# Changing a nanobody against a heavy metal-binding domain

The starting design is a 118-residue nanobody, modelled against a heavy metal-binding domain-containing protein from Pasteurellaceae.

Target sequence: MSVKVITGTPVNIKDIDILDVCTTTYTTQINKKSLMQSIFGNKGDLSFADGINELKSLTESLGGNIIFDIKVSTATASFNNGTYLYTTLIASVGKE

Starting binder: EVQLVESGGGLVQPGGSLRLSCTASGMFFGAGNVGWYRQAPGNQRELAATIAPFGGIDYADSVKGRFTISRDKNTVYLQMNSLKPEDTAVYYCHLRLGFVRLPSKDYWGQGTQVTVSS

Backbone model:
């Protein structure tokens, strides 16, 4: 069973049983190589699609079938071994 | 439903090493704490190691300095070095998801046997 994904407020929001708010956080290392590779998440990096898929798994574990009102937050941090991009997805999950 | 799959158990001599792996379908453990518990015959299941989404790590005193938990993309590893007969146990992957409204959910793998014997 597929989980429906809507970035904003669904038109049928009043018909949705809202189950919870779910989050996931992933990290991408930004090296001096290619910033485009880091942003687009090529080869072994986690990406927005991976984050959405994790939110789908969480939704299914709660008995839900819809994800909506998605927020994305990013931050960078620099350490001795490189610069890292942290991405957090926040979404409401429910049952239609 | 979340399902955890372990691998890497086996028979090893004292002083040897093993590396356990754990994955969940479609998950990279960004939403919860994941780790390893172990249960020897006749004993209760006990924590060996955990890692949090932002990287916080906790070890049982009995394994500190010998075991290392780490993760890559969607796999969590337990590197077990300098193994002792006392480490003989079934090792279980564990995931705990916390939620805002709903109770936390715990998920367990089927377990993988680690036997340390001369």
């Amino acid at each position: 069973m597929s989980v429906k994904v809507i970035t904003g407020t669904p038109v049928n929001i009043k018909d949705i049983d809202i189950l919870d708010v779910c989050t996931t956080t992933y990290t991408t290392q930004i090296n001096k190589k290619s910033l485009m590779q880091s942003i687009f998440g090529n080869k072994g990096d986690l990406s927005f699609a991976d984050g959405i898929n994790e939110l789908k798994s969480l939704t299914e574990s709660l008995g839900g079938n819809i994800i909506f009102d998605i927020k994305v937050s990013t931050a960078t941090a620099s350490f001795n071994n490189g610069t890292y991009l942290y991405t957090t997805l926040i979404a409401s999950v429910g049952k239609e | 439903e979340v399902q955890l799959v372990e691998s890497g158990g086996g028979l090893v001599q004292p002083g040897g090493s093993l590396r356990l792996s754990c994955t969940a379908s479609g998950m990279f453990f960004g939403a919860g704490n994941v780790g390893w518990y172990r249960q020897a015959p006749g004993n209760q299941r006990e924590l060996a190691a955990t890692i949090a989404p932002f990287g916080g790590i906790d070890y049982a005193d009995s394994v500190k300095g010998r075991f290392t938990i780490s993760r890559d993309k969607n796999t969590v590893y337990l590197q077990m070095n300098s193994l002792k007969p006392e480490d003989t146990a079934v090792y279980y992957c564990h995931l705990r998801l916390g939620f805002v409204r709903l109770p936390s959910k715990d998920y367990w793998g089927q377990g993988t046997q680690v036997t340390v014997s001369s």

Numbering runs sequentially along each chain, without an antibody scheme. All structures and outcomes here come from computation, not measurement.

In the binder's CDR1, Phe28 lies where the target's helix (Asp50, Gly51, Glu54) meets a strand (Tyr26) and a loop (Leu46), and the neighbouring backbone hydrogen-bonds to target Glu54 and Thr25. CDR3 rests against target Leu58 and Leu62, further along the helix, while its backbone bonds to target Asp20 on a strand. CDR2 contributes Phe54, against target Thr25.

Each step is made from, and compared with, the best design so far, called the parent sequence.

## Step 1: R101D + L102S

How does R101D + L102S rate as a change to binding?

Prediction: Very harmful, most likely. In the parent's CDR3, Arg101 hydrogen-bonds to the backbone of target Ile18 and Leu19, and Leu102 leans on target Leu62. The variant cannot be placed reliably. An aspartate beside target Asp20 may be repelled, but the two changes are not separated.

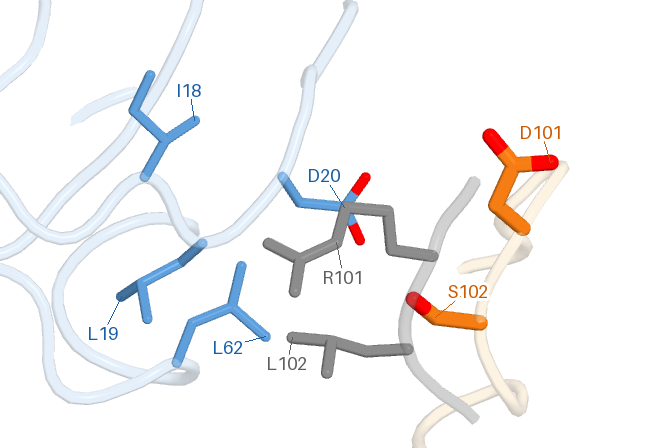
R101D + L102S overlaid on the parent's pose, with old side chains gray, new ones orange, and target Ile18, Leu19, Asp20 and Leu62 blue. Dashes in these pictures mark polar contacts in a single prediction; the text goes by what most predictions agree on, which may be fewer bonds.

## Step 2: L102I

For binding to the target, is L102I an upgrade or a downgrade?

Prediction: A large downgrade. Binder Leu102 touches target Leu62 and bonds through its backbone to target Asp20; with isoleucine, no dependable arrangement emerges. Both are hydrophobic, so branching nearer the backbone may be the difficulty.

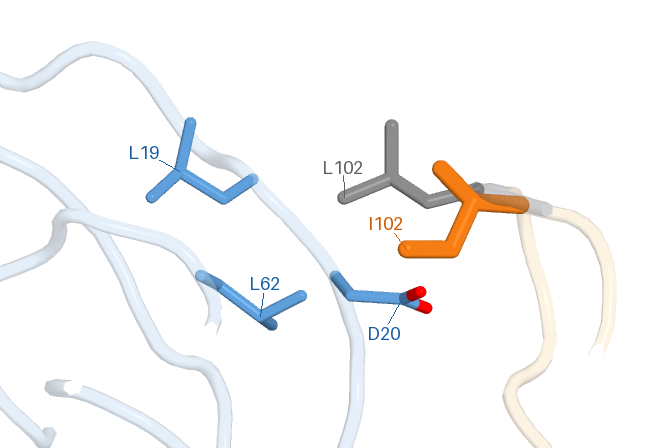
L102I beside target Leu19, Asp20 and Leu62.

## Step 3: M27A + F28Y

Is the effect of M27A + F28Y on affinity positive, negative, or null?

Prediction: Strongly negative. Alanine removes most of a CDR1 side chain lying on target Glu54 and Ser57, while tyrosine adds a hydroxyl to the ring between helix, strand and loop. The binder's placement becomes uncertain, and either change could be responsible.

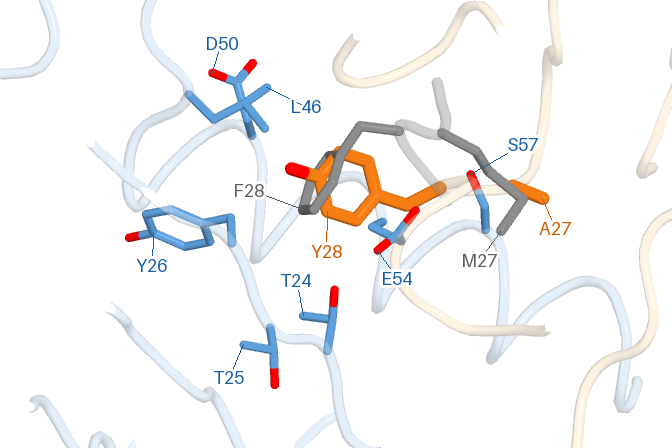
M27A + F28Y overlaid on the parent's pose, near target Tyr26, Leu46, Glu54 and Ser57.

## Step 4: A31S

Does A31S do anything to binding at all?

Prediction: Yes, it strengthens it. In CDR1, serine keeps alanine's contact with target Leu58 and adds a hydrogen bond to the backbone of target Thr23, plausibly because a hydroxyl brings little extra bulk. Binder Leu102 also gains contact with target Leu19. A31S joins the parent sequence.

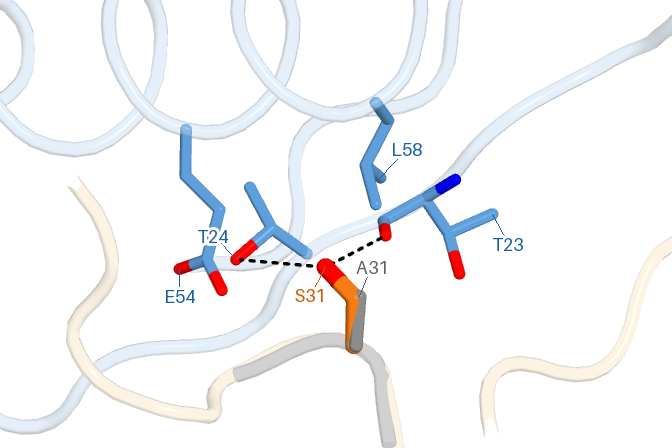
A31S with target Thr23, Thr24, Glu54 and Leu58.

## Step 5: F28I

Does F28I strengthen the binder's hold on the target?

Prediction: No, binding gets weaker. Binder Phe28 reaches target Tyr26, Leu46, Asp50, Gly51 and Glu54, whereas isoleucine only grazes Glu54. In this parent, the smaller side chain appears to leave the site underfilled.

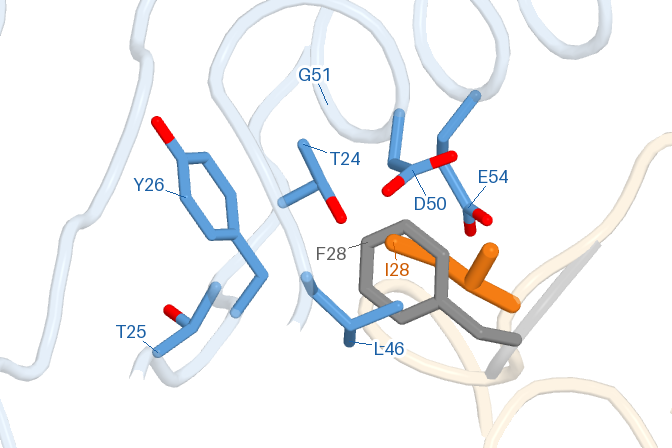
F28I among target Tyr26, Leu46, Asp50 and Glu54.

## Step 6: F28H

How does F28H rate as a change to binding?

Prediction: Most likely very harmful. Histidine keeps a ring where phenylalanine meets target Tyr26 and Leu46, yet gives no trustworthy bound model. Its greater polarity probably suits those neighbours poorly.

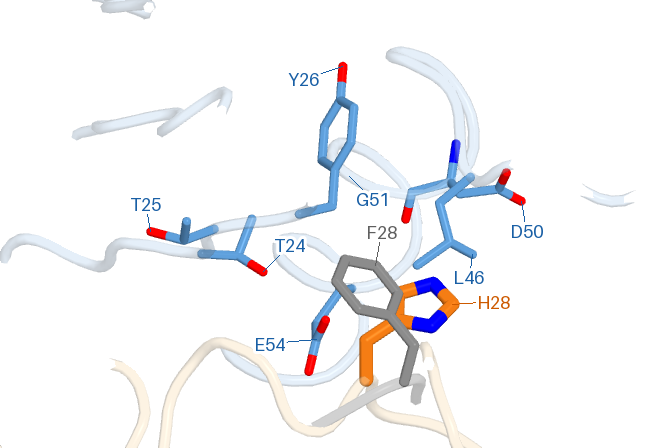
F28H overlaid on the parent's pose, near target Tyr26, Leu46, Asp50 and Glu54.

## Step 7: L102N

Is the L102N variant an upgrade or a downgrade for binding?

Prediction: An upgrade. Asparagine retains leucine's contact with target Leu62 and its backbone bond to target Asp20. Its amide adds hydrogen bonds to Asp20 and the backbone of target Leu19, which seem to outweigh binder Arg101 losing touch with Leu19. The parent sequence now carries A31S + L102N.

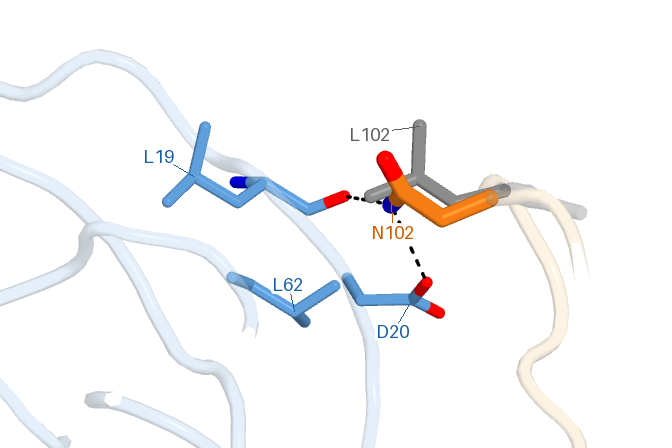
L102N beside target Leu19, Asp20 and Leu62.

## Step 8: K105I

Is the effect of K105I on affinity positive, negative, or null?

Prediction: Negative, by a wide margin. In the parent's CDR3, Lys105 lies against target Ser61 and Leu62. Isoleucine reaches only Ser61, and binder Phe29 loses its backbone bond to target Glu54. Lysine's length or charge may matter at this end of the helix.

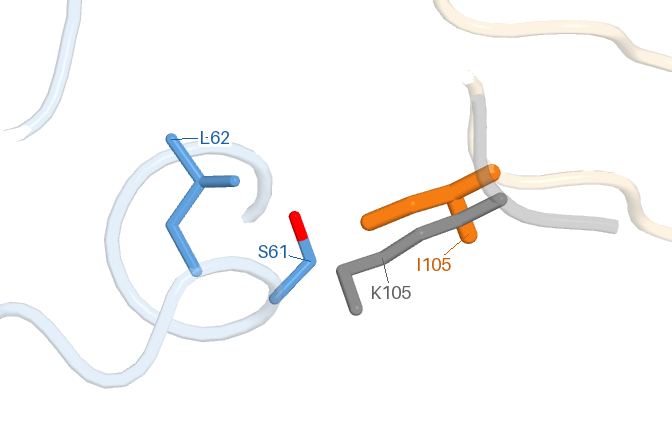
K105I with target Ser61 and Leu62.

## Step 9: F29N

Does F29N make any difference to binding?

Prediction: Yes, it weakens it greatly. Binder Phe29 bonds to target Glu54 only through its backbone, yet asparagine holds no lasting contact and the binder shifts. New contacts form elsewhere, but binder Met27 leaves target Glu54 and Ser57. The ring may support the shape of CDR1.

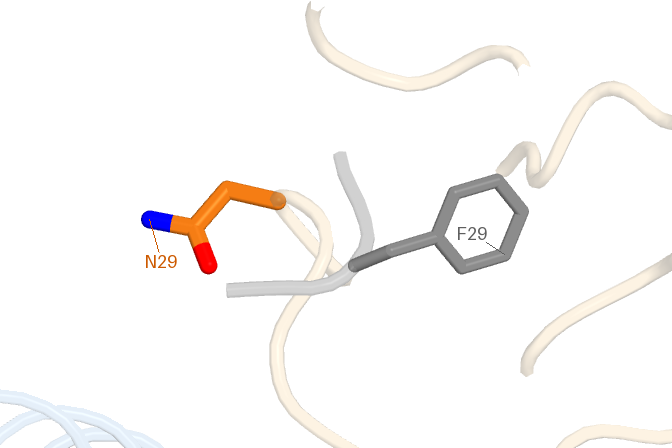
F29N, with the parent binder overlaid on the new pose.

## Step 10: F28L

Does F28L tighten the binder's hold on the target?

Prediction: No, the hold loosens. Leucine keeps phenylalanine's contacts with target Asp50 and Glu54 but misses Tyr26, Leu46 and Gly51. Being hydrophobic seems insufficient unless the side chain also reaches across to the strand and loop.

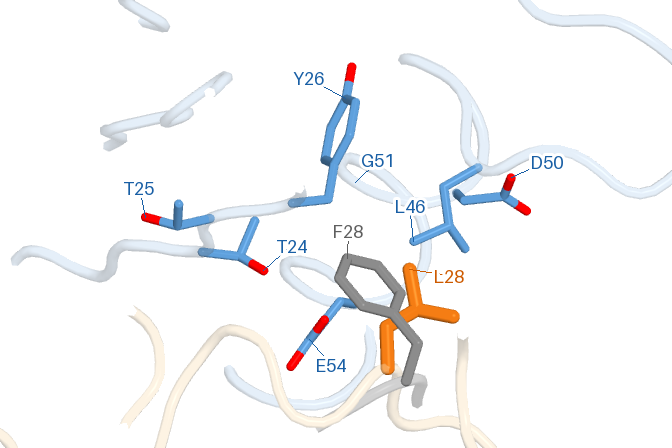
F28L among target Tyr26, Leu46, Asp50, Gly51 and Glu54.

## Step 11: K105S

How does K105S rate as a change to binding?

Prediction: Very harmful, most likely. Binder Lys105 spans target Ser61 and Leu62, and with serine no convincing complex emerges. As with isoleucine, a shorter, uncharged side chain appears to be a poor substitute.

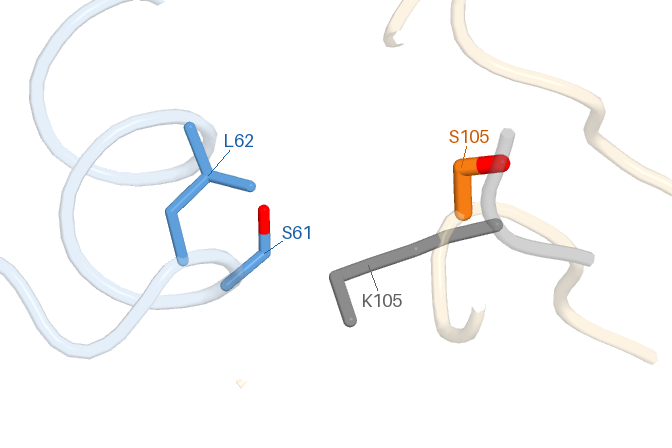
K105S overlaid on the parent's pose, beside target Ser61 and Leu62.

## Step 12: Y107Q

For binding, is Y107Q an upgrade or a downgrade?

Prediction: A steep downgrade. Tyr107 in CDR3 only brushes target Ser61, and glutamine makes no consistent contact. CDR3 gains backbone bonds to target Val21 and Thr23, while binder Met27, Phe29 and Arg101 lose contacts with target Ser57, Glu54 and Ile18, respectively. The tyrosine's own light contact does not explain so large a drop.

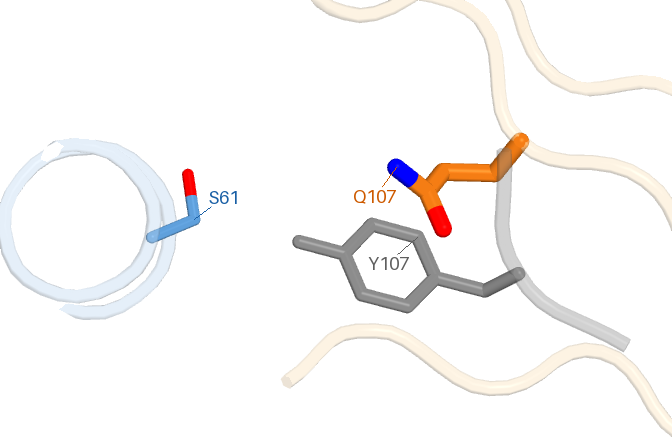
Y107Q near target Ser61.

## Step 13: G26R + N102D

Is the effect of G26R + N102D on affinity positive, negative, or null?

Prediction: Strongly negative. Arginine adds bulk where the CDR1 backbone bonds to target Ser57, and aspartate replaces the amide bonding to target Leu19 and Asp20. The variant has no reliable placement. Aspartate's side chain cannot donate hydrogen bonds and may repel Asp20, though this step does not isolate it.

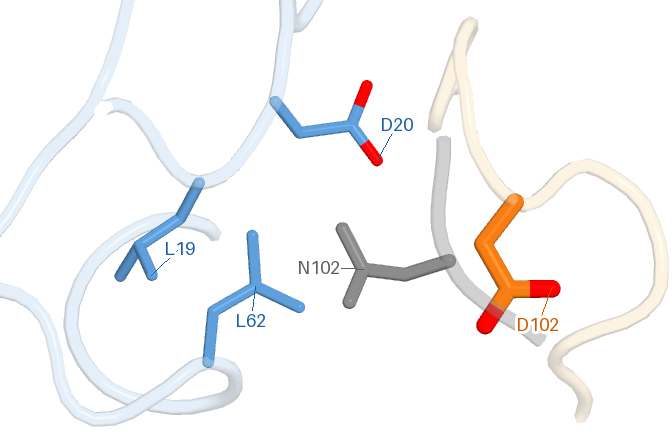
The N102D change beside target Leu19, Asp20 and Leu62.

## Step 14: F54D + K105Q

Does F54D + K105Q do anything to binding?

Prediction: Yes, it weakens it sharply. The pair removes both the CDR2 ring on target Thr25 and the lysine on target Ser61 and Leu62, leaving the bound arrangement unresolved. Losing the lysine could suffice, so the effect of F54D remains unknown.

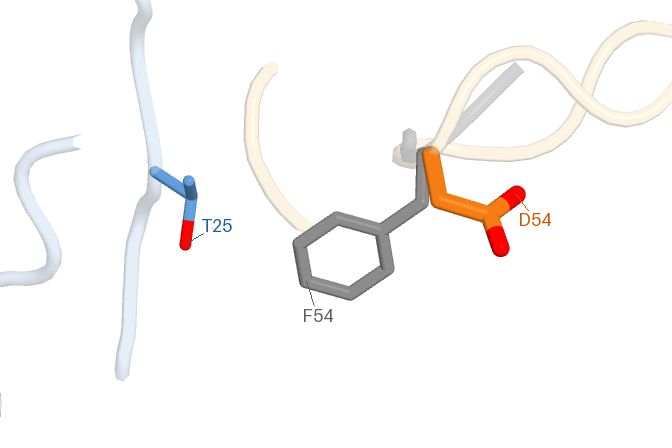
The F54D change overlaid on the parent's pose, next to target Thr25.

## Step 15: F99I

Does F99I strengthen how the binder holds the target?

Prediction: No, binding gets much weaker. Phe99 in CDR3 bridges the target's strand (Asp20, Cys22) and helix (Leu62). The isoleucine variant cannot be positioned with confidence, perhaps because spanning that gap takes a broad, flat ring.

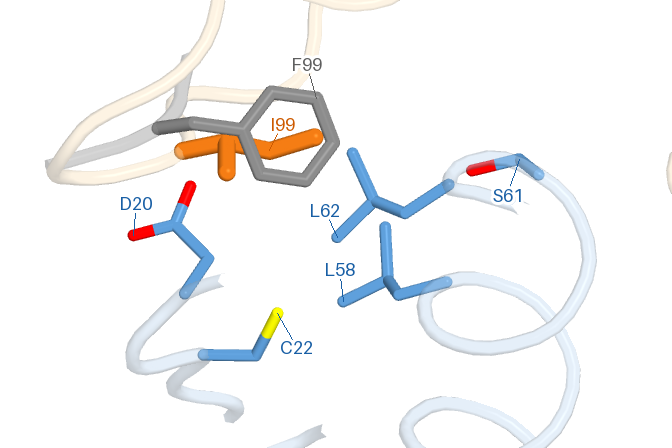
F99I among target Asp20, Cys22, Leu58 and Leu62.

## Step 16: F28I + L97V

How does F28I + L97V rate as a change to binding?

Prediction: Beneficial, most likely. Binder Ile28 now keeps phenylalanine's contacts with target Tyr26, Leu46, Asp50 and Glu54, and Val97 in CDR3 touches target Leu58 as leucine does. Binder Gly26 moves its backbone bond from target Ser57 to Glu54, binder Met27 leaves Ser57, and binder Tyr107 gains a hydrogen bond to target Ser61.

F28I alone fares worse in step 5, so context matters. The smaller valine may let CDR1 settle differently, but L97V is not tried alone, and L102N is now present too. Both changes enter the parent sequence.

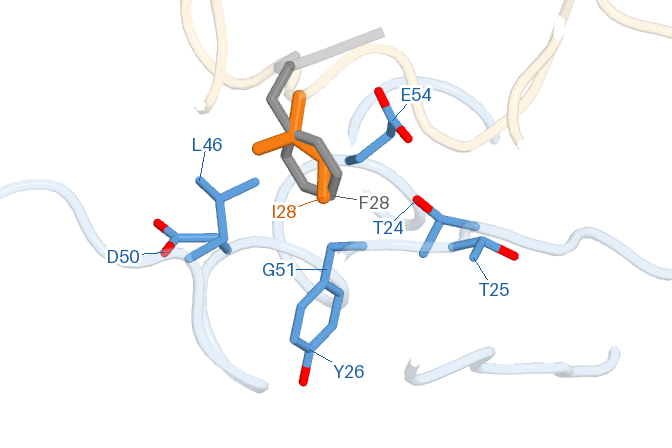
The F28I change among target Tyr26, Leu46, Asp50 and Glu54.

## Step 17: G26R

Is G26R an upgrade or a downgrade for binding?

Prediction: A downgrade. Arginine trades glycine's backbone bond to target Glu54 for contact with target Ser57 and a salt bridge to target Glu60. Meanwhile, binder Ile28 loses target Tyr26, Leu46 and Asp50. The new charge pair apparently fails to repay that lost packing.

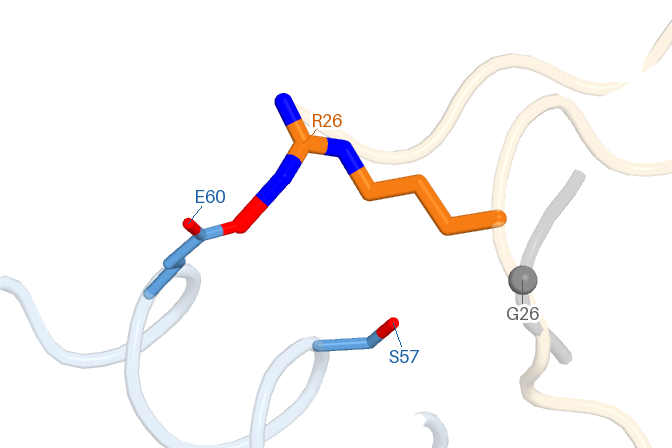
G26R with target Ser57 and Glu60.

## Step 18: I28M

Is the effect of I28M on affinity positive, negative, or null?

Prediction: Negative. Methionine still touches target Tyr26 and Asp50 but lacks isoleucine's packing against target Leu46 and Glu54. Binder Gly26 and Phe29 lose their backbone bonds to Glu54, and binder Tyr107 its bond to target Ser61. The flexible side chain may seat CDR1 less firmly.

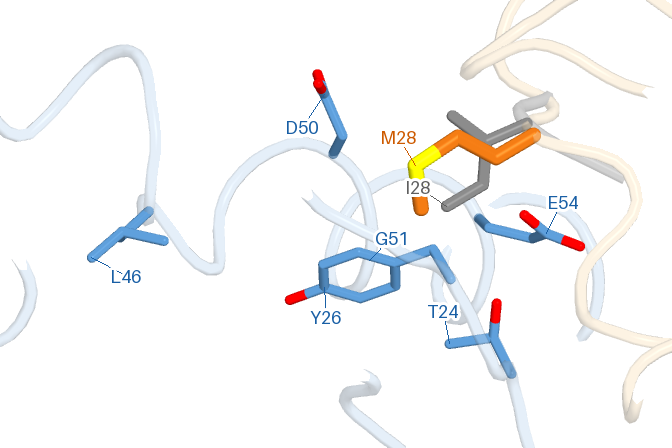
I28M among target Tyr26, Leu46, Asp50 and Glu54.

## Step 19: F99M + R101A

Does F99M + R101A alter binding at all?

Prediction: Yes, it weakens it greatly. CDR3 gives up the ring against target Asp20, Cys22 and Leu62, along with the arginine that bonds to the backbone of target Ile18. No dependable complex results, and either loss could account for it.

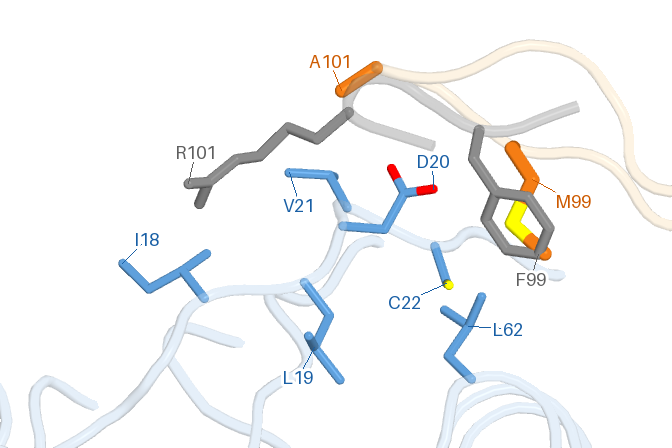
F99M + R101A near target Ile18, Asp20, Cys22 and Leu62.

## The final design

The best design is that of step 16, carrying F28I + A31S + L97V + L102N. It is predicted to bind far better than the start, with moderate confidence in the modelled interface.

Final binder: EVQLVESGGGLVQPGGSLRLSCTASGMIFGSGNVGWYRQAPGNQRELAATIAPFGGIDYADSVKGRFTISRDKNTVYLQMNSLKPEDTAVYYCHLRVGFVRNPSKDYWGQGTQVTVSS

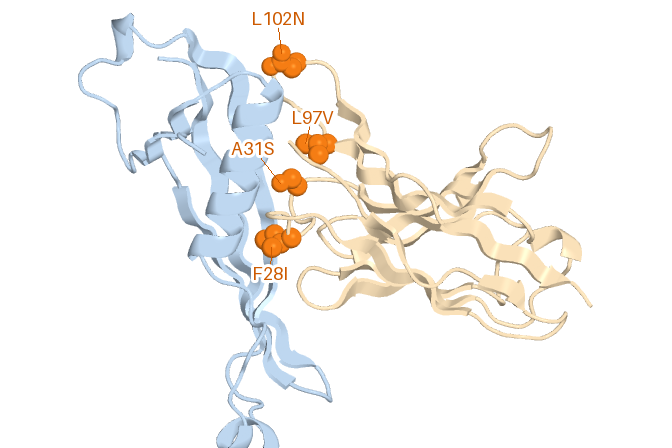
The final complex, with the target pale blue, the binder pale orange and the side chains that differ from the start as orange spheres.

## What this target wants from a binder

The predictions favor a binder anchored at two places, with CDR1 backbone bonds to target Glu54 and Thr25 and CDR3 backbone bonds to target Asp20.

In CDR1, they favor a nonpolar side chain at position 28 that reaches target Tyr26 and Leu46 as well as the helix: phenylalanine, or isoleucine in the setting of binder Val97 and Asn102. Histidine, leucine and methionine do worse. Binder Gly26 and Phe29 are best kept, possibly for the loop's shape. Serine is preferred to alanine at binder position 31, although its bond to target Thr23 is not seen in the final model.

In CDR3, they favor an aromatic Phe99, an aliphatic residue at 97 against target Leu58, and a neutral amide at 102 that can bond to target Leu19 and Asp20. The binder's long, charged Lys105 and its Tyr107 are worth keeping near target Ser61. Binder Arg101 and Phe54 also make contacts, but are changed only in pairs, so their individual importance is less certain.

The predictions argue against isoleucine at binder positions 99, 102 and 105 and, more tentatively, against acidic residues beside target Asp20. They also discourage gaining a contact, even a salt bridge, at the price of unseating CDR1.